Target, a DprA winged helix domain-containing protein from an Acidobacteriota bacterium: MRPMTPTLLSAGIARDLLTLRQEFFDMPGLCLTAPQVVRLLDVPPEAADCMLTTLLQEGYLFRTTSGAYDRRYPARVES

Starting nanobody, numbered sequentially along the chain: QVQLVESGGGLVQPGGSLRLSCAASGFTPGPYSLGWFRQDPGKEREFVAALIVVIDKTAYADSVKGRFTISRDNAKNTLYLQMNNPKPEDTAVYYCARKDLEKGGPSRTRIKYWGQGTQVTVSS

This is the structural model for those sequences.
């Protein structure tokens, strides 16, 4: 058994993760809840939680007191 | 084919107001976002505001928060940018844009449709 057997499923999640990251990059000031990510990407809630947790662990996002996800500023803005 | 046509640009005094319109025609299936960008001569286009249509969620650049409002009239298929309390640094060509949300492929990072632009000049 190889960890790469679910590569197609992993590739789908990886693409959705890149899409989510790009939305936050393209739209400075965007703030999303997990249910909004579910609707935006048409993914199961577990996948949305996984993607958001990944972006939290990378330091790309932080969680607001209301439970939404916001992009960490301002170290990513050049000017 | 999606087409975007901006209007409503012109000369405005600091502290006044101006509303830009973007008439959209044509459709592609799938979720999309609409937005406003602006560009000074010799500079890159700068994000101003966006609306993610499927979740009715807005986002604003810090430089315009509290002053500009993006909205959409679904019946008229028209996107608006209400510019309140404009400043001289808001002087630019303003572009309407549409991005279709793609779940795969390397090109999902680019805005697919642009309008021709409308000039906004904030005089002192």
């Amino acid at each position: 058994m190889r960890p790469m057997t679910p590569t197609l499923l992993s590739a789908g999640i990886a693409r959705d993760l890149l899409t989510l990251r790009q939305e936050f990059f393209d739209m400075p000031g965007l703030c999303l809840t997990a249910p909004q990510v579910v609707r935006l990407l048409d993914v199961p809630p577990e996948a949305a939680d996984c993607m958001l947790t990944t972006l939290l662990q990378e330091g790309y996002l932080f969680r607001t007191t209301s439970g939404a996800y916001d992009r960490r500023y301002p170290a990513r803005v050049e000017s | 084919q999606v087409q975007l046509v901006e209007s409503g640009g012109g000369l405005v005094q600091p502290g006044g107001s101006l509303r830009l319109s973007c008439a959209a025609s044509g459709f592609t299936p799938g979720p999309y976002s609409l937005g406003w960008f602006r560009q000074d001569p010799g500079k890159e286009r700068e994000f101003v505001a966006a609306l993610i249509v499927v979740i009715d969620k807005t986002a604003y650049a810090d430089s315009v928060k509290g002053r500009f409002t993006i909205s959409r009239d679904n019946a008229k298929n028209t996107l608006y940018l209400q510019m309140n309390n404009p400043k001289p640094e808001d002087t630019a060509v303003y572009y309407c844009a549409r991005k279709d949300l793609e779940k795969g492929g390397p090109s999902r990072t680019r805005i697919k449709y642009w309008g021709q632009g409308t000039q906004v000049t904030v005089s002192s």

All structures, and all verdicts on whether a change helped or harmed binding, were computed rather than measured.

## Design 1

In the nanobody's CDR2, Ile52 was changed to Val, Lys57 to Met and Ala59 to Trp. Ile52 had touched target Met27 and Leu30, Lys57 had hydrogen-bonded to target Cys31's backbone, and Ala59 had touched target Leu30. Modelled in complex, the variant was seemingly a much weaker binder than the start. No reliable pose emerged, though tryptophan may have crowded the site.

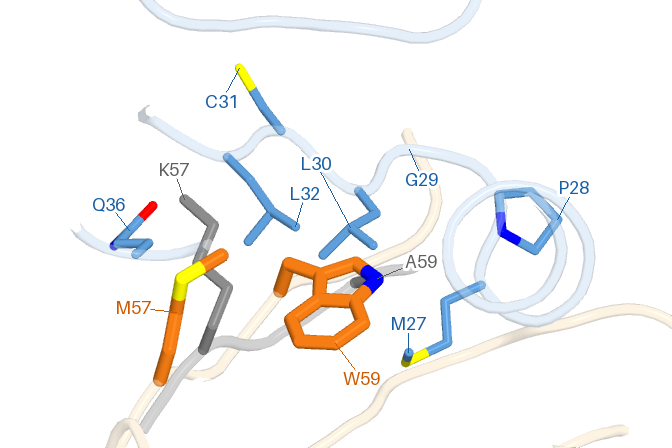
Ala59 to Trp and Lys57 to Met near target Leu30 and Cys31, with old side chains gray, new ones orange and target residues blue. Here and below, any dashes link polar atoms that lie close in one sampled model; only those that persist from model to model count as bonds in the text.

## Design 2

In CDR3, Leu101 went to Tyr and Arg108 to Gln. Only Leu101 had made steady contacts, with target Thr19, Glu23 and Leu40. The predicted outcome was a large loss. Tyr101 hydrogen-bonded to Glu23 but left Thr19, and Gln108 grazed target Leu18. The ring may have fitted poorly, or Arg108's charge may have mattered.

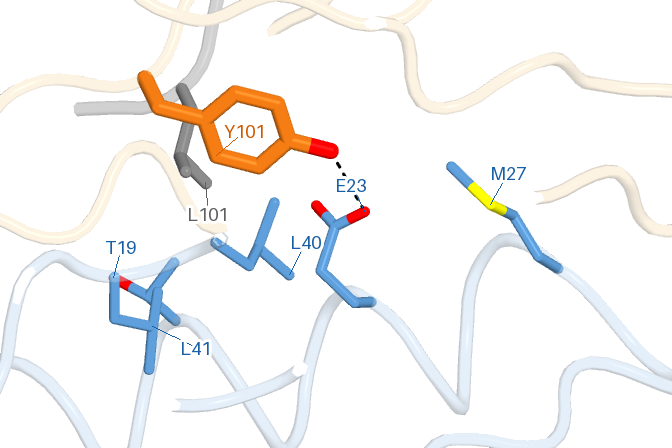
Leu101 to Tyr near target Thr19, Glu23 and Leu40.

## Design 3

Ala59, against target Leu30, went to Ile, and CDR3's Gly104, grazing target Arg15, to Asp. On this prediction, the pair would make binding weaker. Ile59 added target Gly29, but nanobody Ile52 lost Leu30 and Lys103 lost its hydrogen bond to target Leu41. Asp104 found no partner. Extra bulk possibly displaced neighbours.

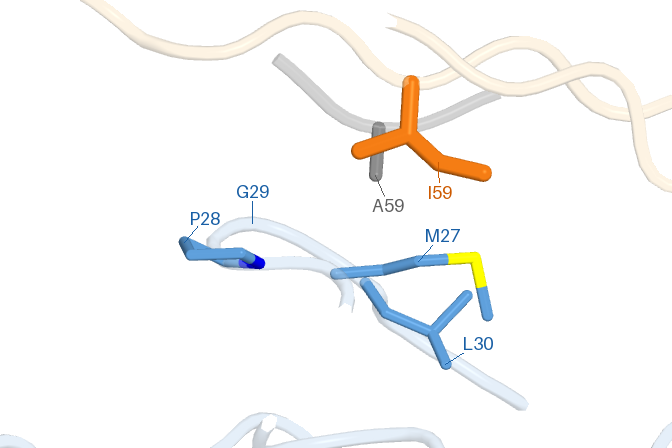
Ala59 to Ile near target Gly29 and Leu30.

## Design 4

The changes were Ile55 to Ser in CDR2, and Leu101 to Arg, Gly104 to Asp and Thr109 to Val in CDR3. Ile55 and Leu101 had both covered target Leu40, while Gly104 grazed target Arg15 and Thr109 target Gln22 and Asp26. Together they made for a far worse predicted binder, with no dependable pose. Polar replacements plausibly stripped Leu40 of its hydrophobic cover.

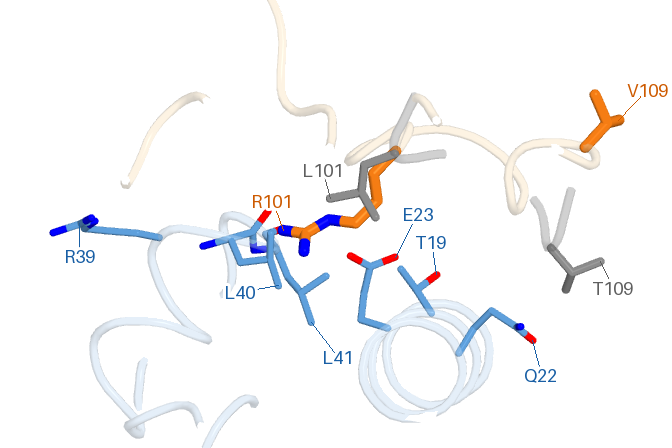
Leu101 to Arg and Thr109 to Val near target Gln22, Glu23 and Leu40, with the variant laid onto the earlier pose.

## Design 5

CDR1's Ser33 went to Asn, Arg108 to Ile and Thr109 to Ile. Ser33 had brushed target Glu23 and Met27, and the others had touched little or nothing. The variant was predicted to associate less readily than the current lead, still the start. Asn33 hydrogen-bonded to Glu23, but neither isoleucine made steady contact, perhaps leaving hydrophobic surface exposed.

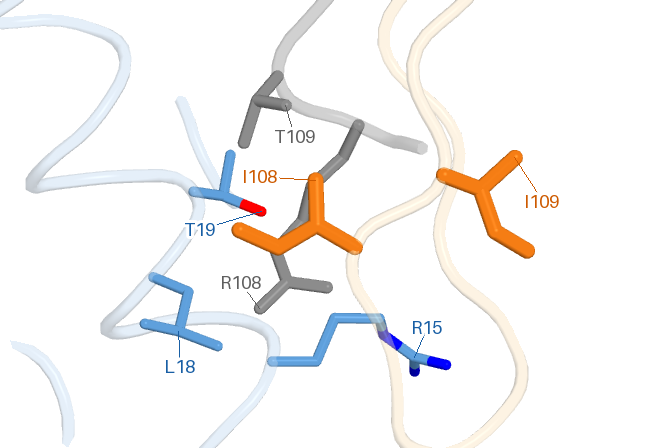
Thr109 to Ile and Arg108 to Ile near target Arg15, Leu18 and Thr19, with the old binder laid onto the new pose.

## Design 6

Lys57 went to Leu, Gly104 to Tyr and Thr109 to Leu. Of these, only Lys57 had been firmly engaged, at target Cys31. The modelled variant seemed a weaker binder. Leu57 lost that hydrogen bond, and Tyr104 merely skimmed target Arg15. Leu109 reached target Thr19, Glu23, Leu40 and Leu41, but nanobody Ala50, Ile52 and Leu101 each lost a hydrophobic partner, suggesting that new packing displaced old.

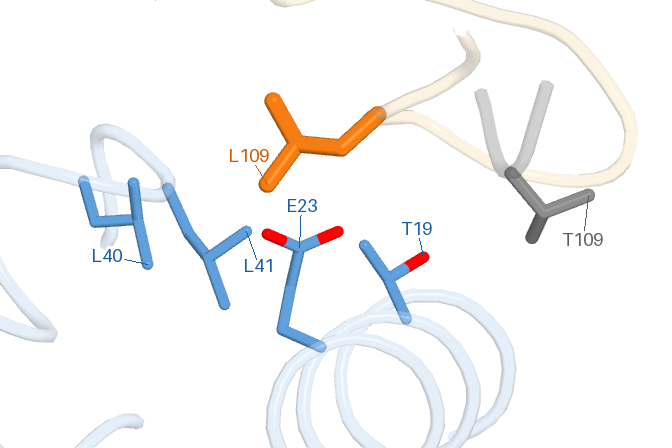
Thr109 to Leu near target Thr19, Glu23, Leu40 and Leu41, with the old binder laid onto the new pose.

## Design 7

Leu101, against target Thr19, Glu23 and Leu40, went to Ile, and CDR3's Lys112, without steady contacts, to Arg. The computed outcome for target engagement was a loss. Ile101 kept Glu23 and Leu40, Arg112 stayed free, and nanobody Pro106 gained target Leu18. Leaving Thr19 less covered may have been the cost.

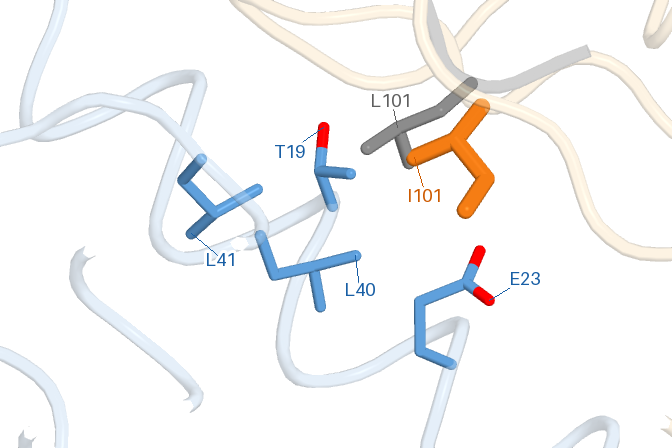
Leu101 to Ile near target Thr19, Glu23 and Leu40.

## Design 8

Ile55 went to Val, Lys99 to Arg, Leu101 to Val and Lys103 to Arg. Ile55 and Leu101 had flanked target Leu40. In CDR3, Lys99 had formed salt bridges with target Glu23 and Asp26, and Lys103 had held target Leu41. On this prediction, binding would be much weaker. No trustworthy pose was found, though shortening both side chains around Leu40 was a possible cause.

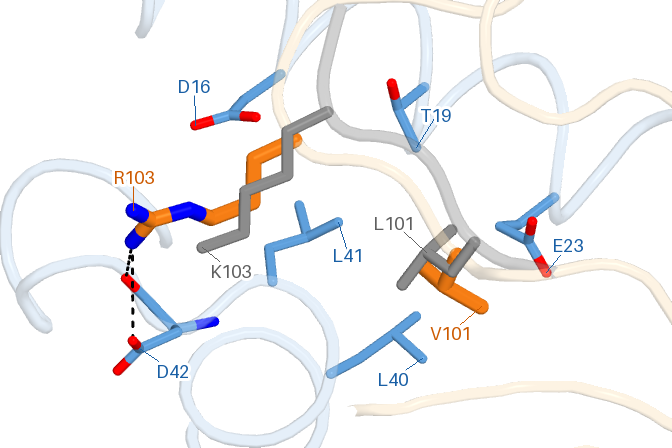
Lys103 to Arg and Leu101 to Val near target Glu23, Leu40 and Leu41.

## Design 9

CDR1's Pro31, without steady contacts, went to Val, and Lys103, hydrogen-bonded to target Leu41's backbone, to Arg. The pair made for a better predicted binder and became the current lead. Val31 just reached target Leu40. Arg103 hydrogen-bonded to the backbone of target Arg39 and Leu40, lay against Leu41 and formed a salt bridge with Asp42. Its branched guanidinium probably suited the carbonyls at this helix end, although neither change was tested alone.

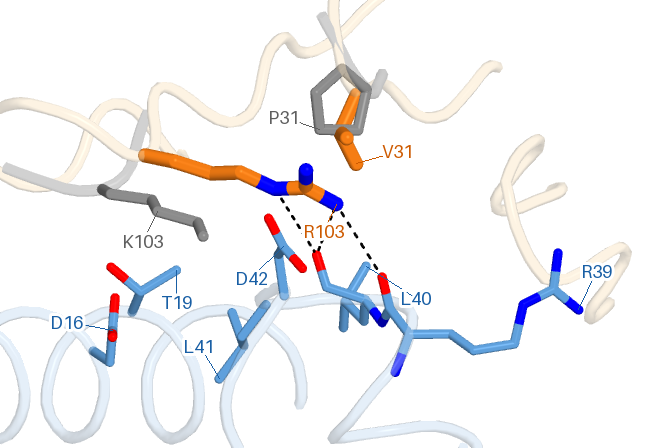
Lys103 to Arg and Pro31 to Val near target Arg39, Leu40, Leu41 and Asp42.

## Design 10

Lys57 went to Leu, Gly104 to Glu, Ser107 to Thr and Thr109 to His. Lys57 had bonded to target Cys31, Gly104 had grazed target Arg15, Ser107 had touched target Thr19, and Thr109 had been free. The variant was expected to associate less readily than the current lead. Leu57 sat loosely and the other three made no steady contact, so lost interactions apparently went unreplaced.

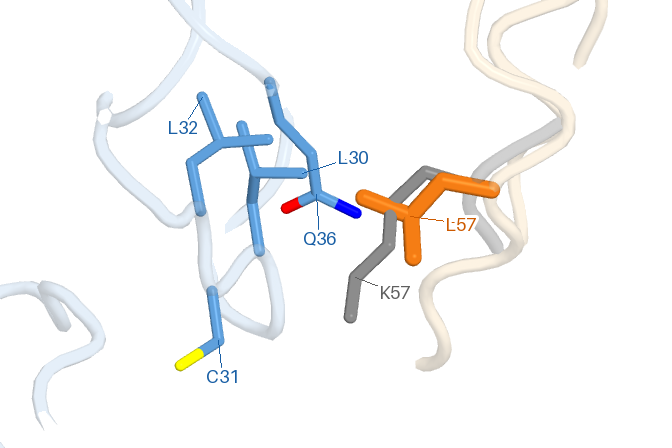
Lys57 to Leu near target Leu30, Cys31, Leu32 and Gln36.

## Design 11

CDR2's Val54, against target Leu40, went to Asp, and CDR3's Gly105, whose backbone bonded to target Arg15, to Ile. In the model, this was seemingly a far weaker binder. Asp54 made a backbone hydrogen bond to target Arg39 but abandoned Leu40, Ile105 lost the Arg15 bond, and nanobody Arg103 lost both backbone partners. A carboxylate probably suited the hydrophobic Leu40 poorly.

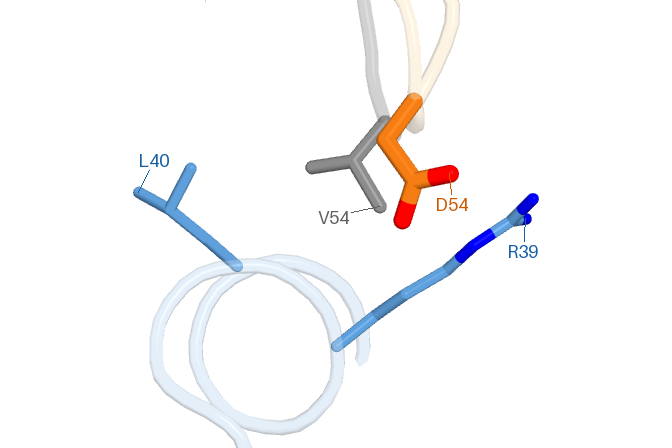
Val54 to Asp near target Arg39 and Leu40.

## Design 12

Ser33 went to Gly, Val54 to Met and Ile55 to Leu. They had touched, respectively, target Met27 (lightly), Leu40, and Gln36 and Arg39. The predicted outcome was a large loss. Met54 and Leu55 both packed against Leu40, as did nanobody Tyr32, but Gly33 touched nothing and Arg103 lost its backbone bonds. Rearrangement around Leu40 may have dislodged CDR3.

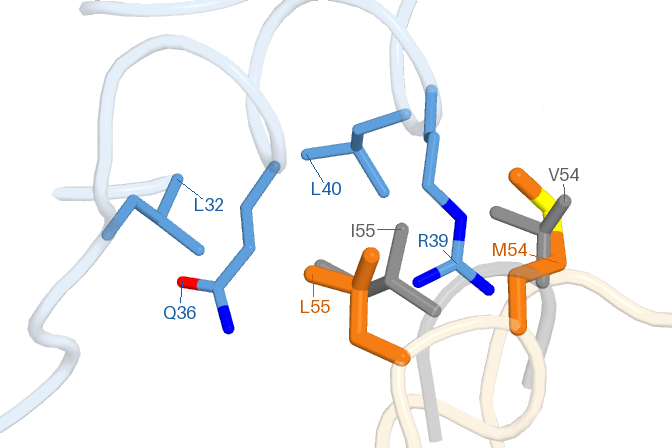
Ile55 to Leu and Val54 to Met near target Gln36, Arg39 and Leu40.

## Design 13

Val31 went to Ile, Ser33 to Gly and Lys57 to Met. The first two had brushed target Leu40 and Met27, and Lys57 had bonded to target Cys31. On this prediction, binding would weaken greatly. The pose shifted: Met57 met target Leu32 and Gln36, but nanobody Ile52, Leu101 and Arg103 lost contacts. Gly33, shared with design 12, possibly loosened CDR1.

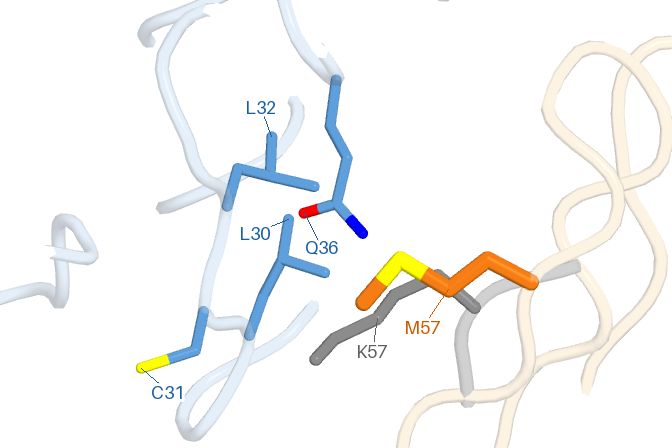
Lys57 to Met near target Cys31, Leu32 and Gln36.

## Design 14

Leu101 went to Ile, Glu102 to Pro and Lys112 to Arg. Only Leu101 had held the target, at Thr19, Glu23 and Leu40. The trio made for a better predicted binder and became the current lead. Ile101 again left Thr19, but Pro102 now packed there and hydrogen-bonded to it through the backbone, while Arg112 stayed free. Proline may have supplied what design 7 lacked and stiffened the loop, though positions 31 and 103 also differed.

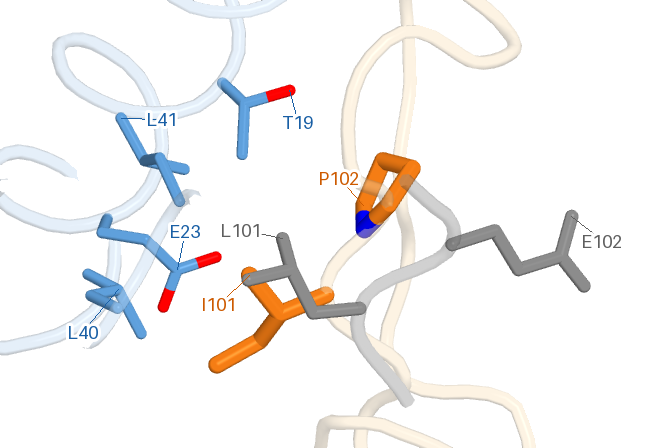
Leu101 to Ile and Glu102 to Pro near target Thr19, Glu23 and Leu40.

## Design 15

Val54 went to Ile, Lys57 to Val, Pro106 to Gly and Thr109 to Arg. Val54 had engaged target Arg39 and Leu40, Lys57 target Cys31, and the others nothing steadily. The variant was predicted to associate more readily than the current lead and replaced it. Ile54 kept Leu40, Val57 packed against target Leu32 and Gln36, and Gly106 and Arg109 stayed free. The Cys31 bond was thus dispensable here. Met57 had reached the same partners, so these contacts alone did not explain the gain.

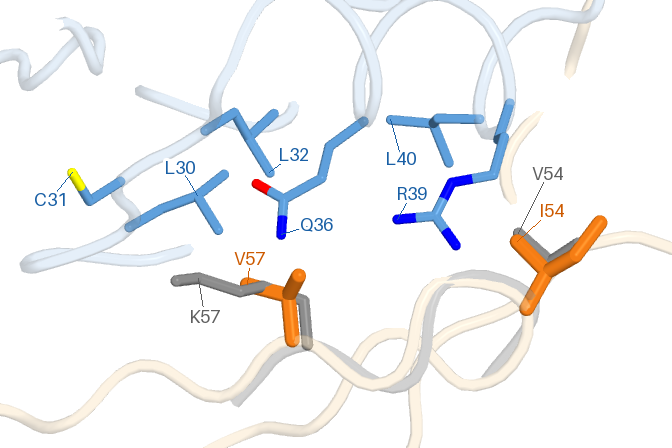
Lys57 to Val and Val54 to Ile near target Leu32, Gln36 and Leu40.

## Design 16

Ile54, against target Leu40, went to Tyr, and Arg103, bonded to the backbone of target Arg39 and Leu40, to Phe. The modelled variant seemed a weaker binder. Tyr54 only skimmed those residues. Phe103 packed against target Asp16, Thr19, Leu20, Leu40 and Leu41, but broad contact may not have compensated for the missing hydrogen bonds.

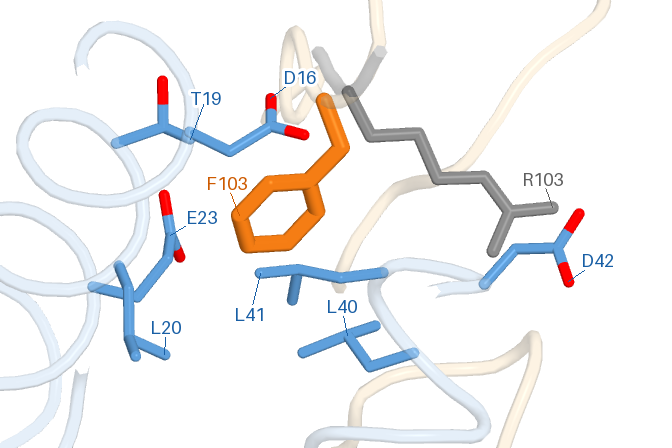
Arg103 to Phe near target Thr19, Leu20, Leu40 and Leu41.

## Design 17

Ile52, against target Met27 and Leu30, went to Pro, and Pro102, bonded to target Thr19, to Arg. The computed outcome was a loss. Pro52 kept only Met27, Arg102 scarcely reached Thr19, and nanobody Arg103 lost its backbone bonds. Moving either loop's backbone could have been responsible.

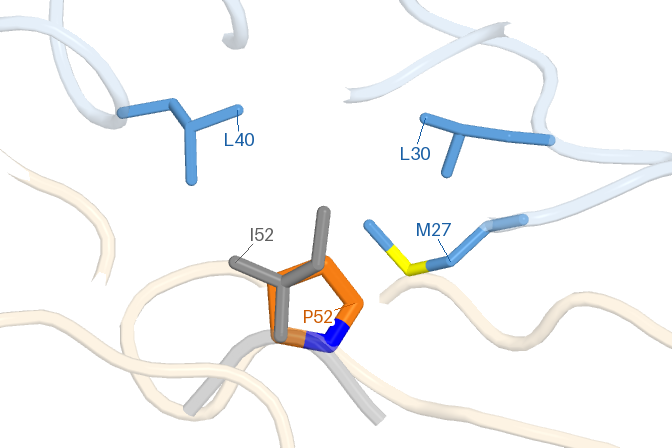
Ile52 to Pro near target Met27 and Leu30.

## What the predictions favored

Design 15, which accumulated the changes of designs 9, 14 and 15, was best overall, with a confidently modelled interface and far better predicted binding than the start.

Its sequence: QVQLVESGGGLVQPGGSLRLSCAASGFTPGVYSLGWFRQDPGKEREFVAALIVIIDVTAYADSVKGRFTISRDNAKNTLYLQMNNPKPEDTAVYYCARKDIPRGGGSRRRIRYWGQGTQVTVSS

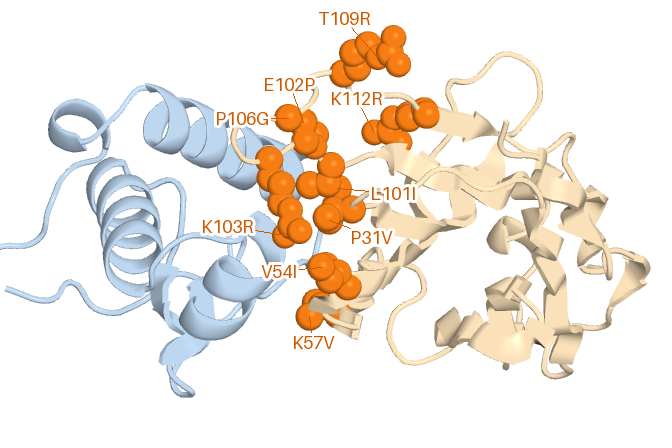
The whole final complex, with the target pale blue, the nanobody pale orange and side chains differing from the start as orange spheres.

The predictions favored hydrophobic cover over two target patches. Nanobody Phe47, Ala50, Ile52 and Ala59 covered target Met27 and its neighbours Pro28 and Leu30. Nanobody Ile54, Ile55 and Ile101 surrounded target Leu40, with Val57 on nearby Leu32 and Gln36. Compact aliphatic side chains suited most of these positions.

They also favored positive charge facing the target's acids. In the final model, nanobody Lys99, Arg110 and Arg112 paired with target Glu23 or Asp26, while nanobody Asp62 met target Arg72. Nanobody Arg103 donated hydrogen bonds to the backbone of target Arg39 and Leu40, and Pro102 and Gly104 offered their backbones to target Thr19 and Asp16.

Designs fared worse with bulk at nanobody position 59, aromatic or charged residues at 54 or 101, or replacements for Ser33, Ile52, Ile55 or Gly104, and often when Arg103's backbone bonds were lost. Since changes always came in groups, these were tendencies, but the predictions generally preferred keeping existing anchors over adding contacts at their expense.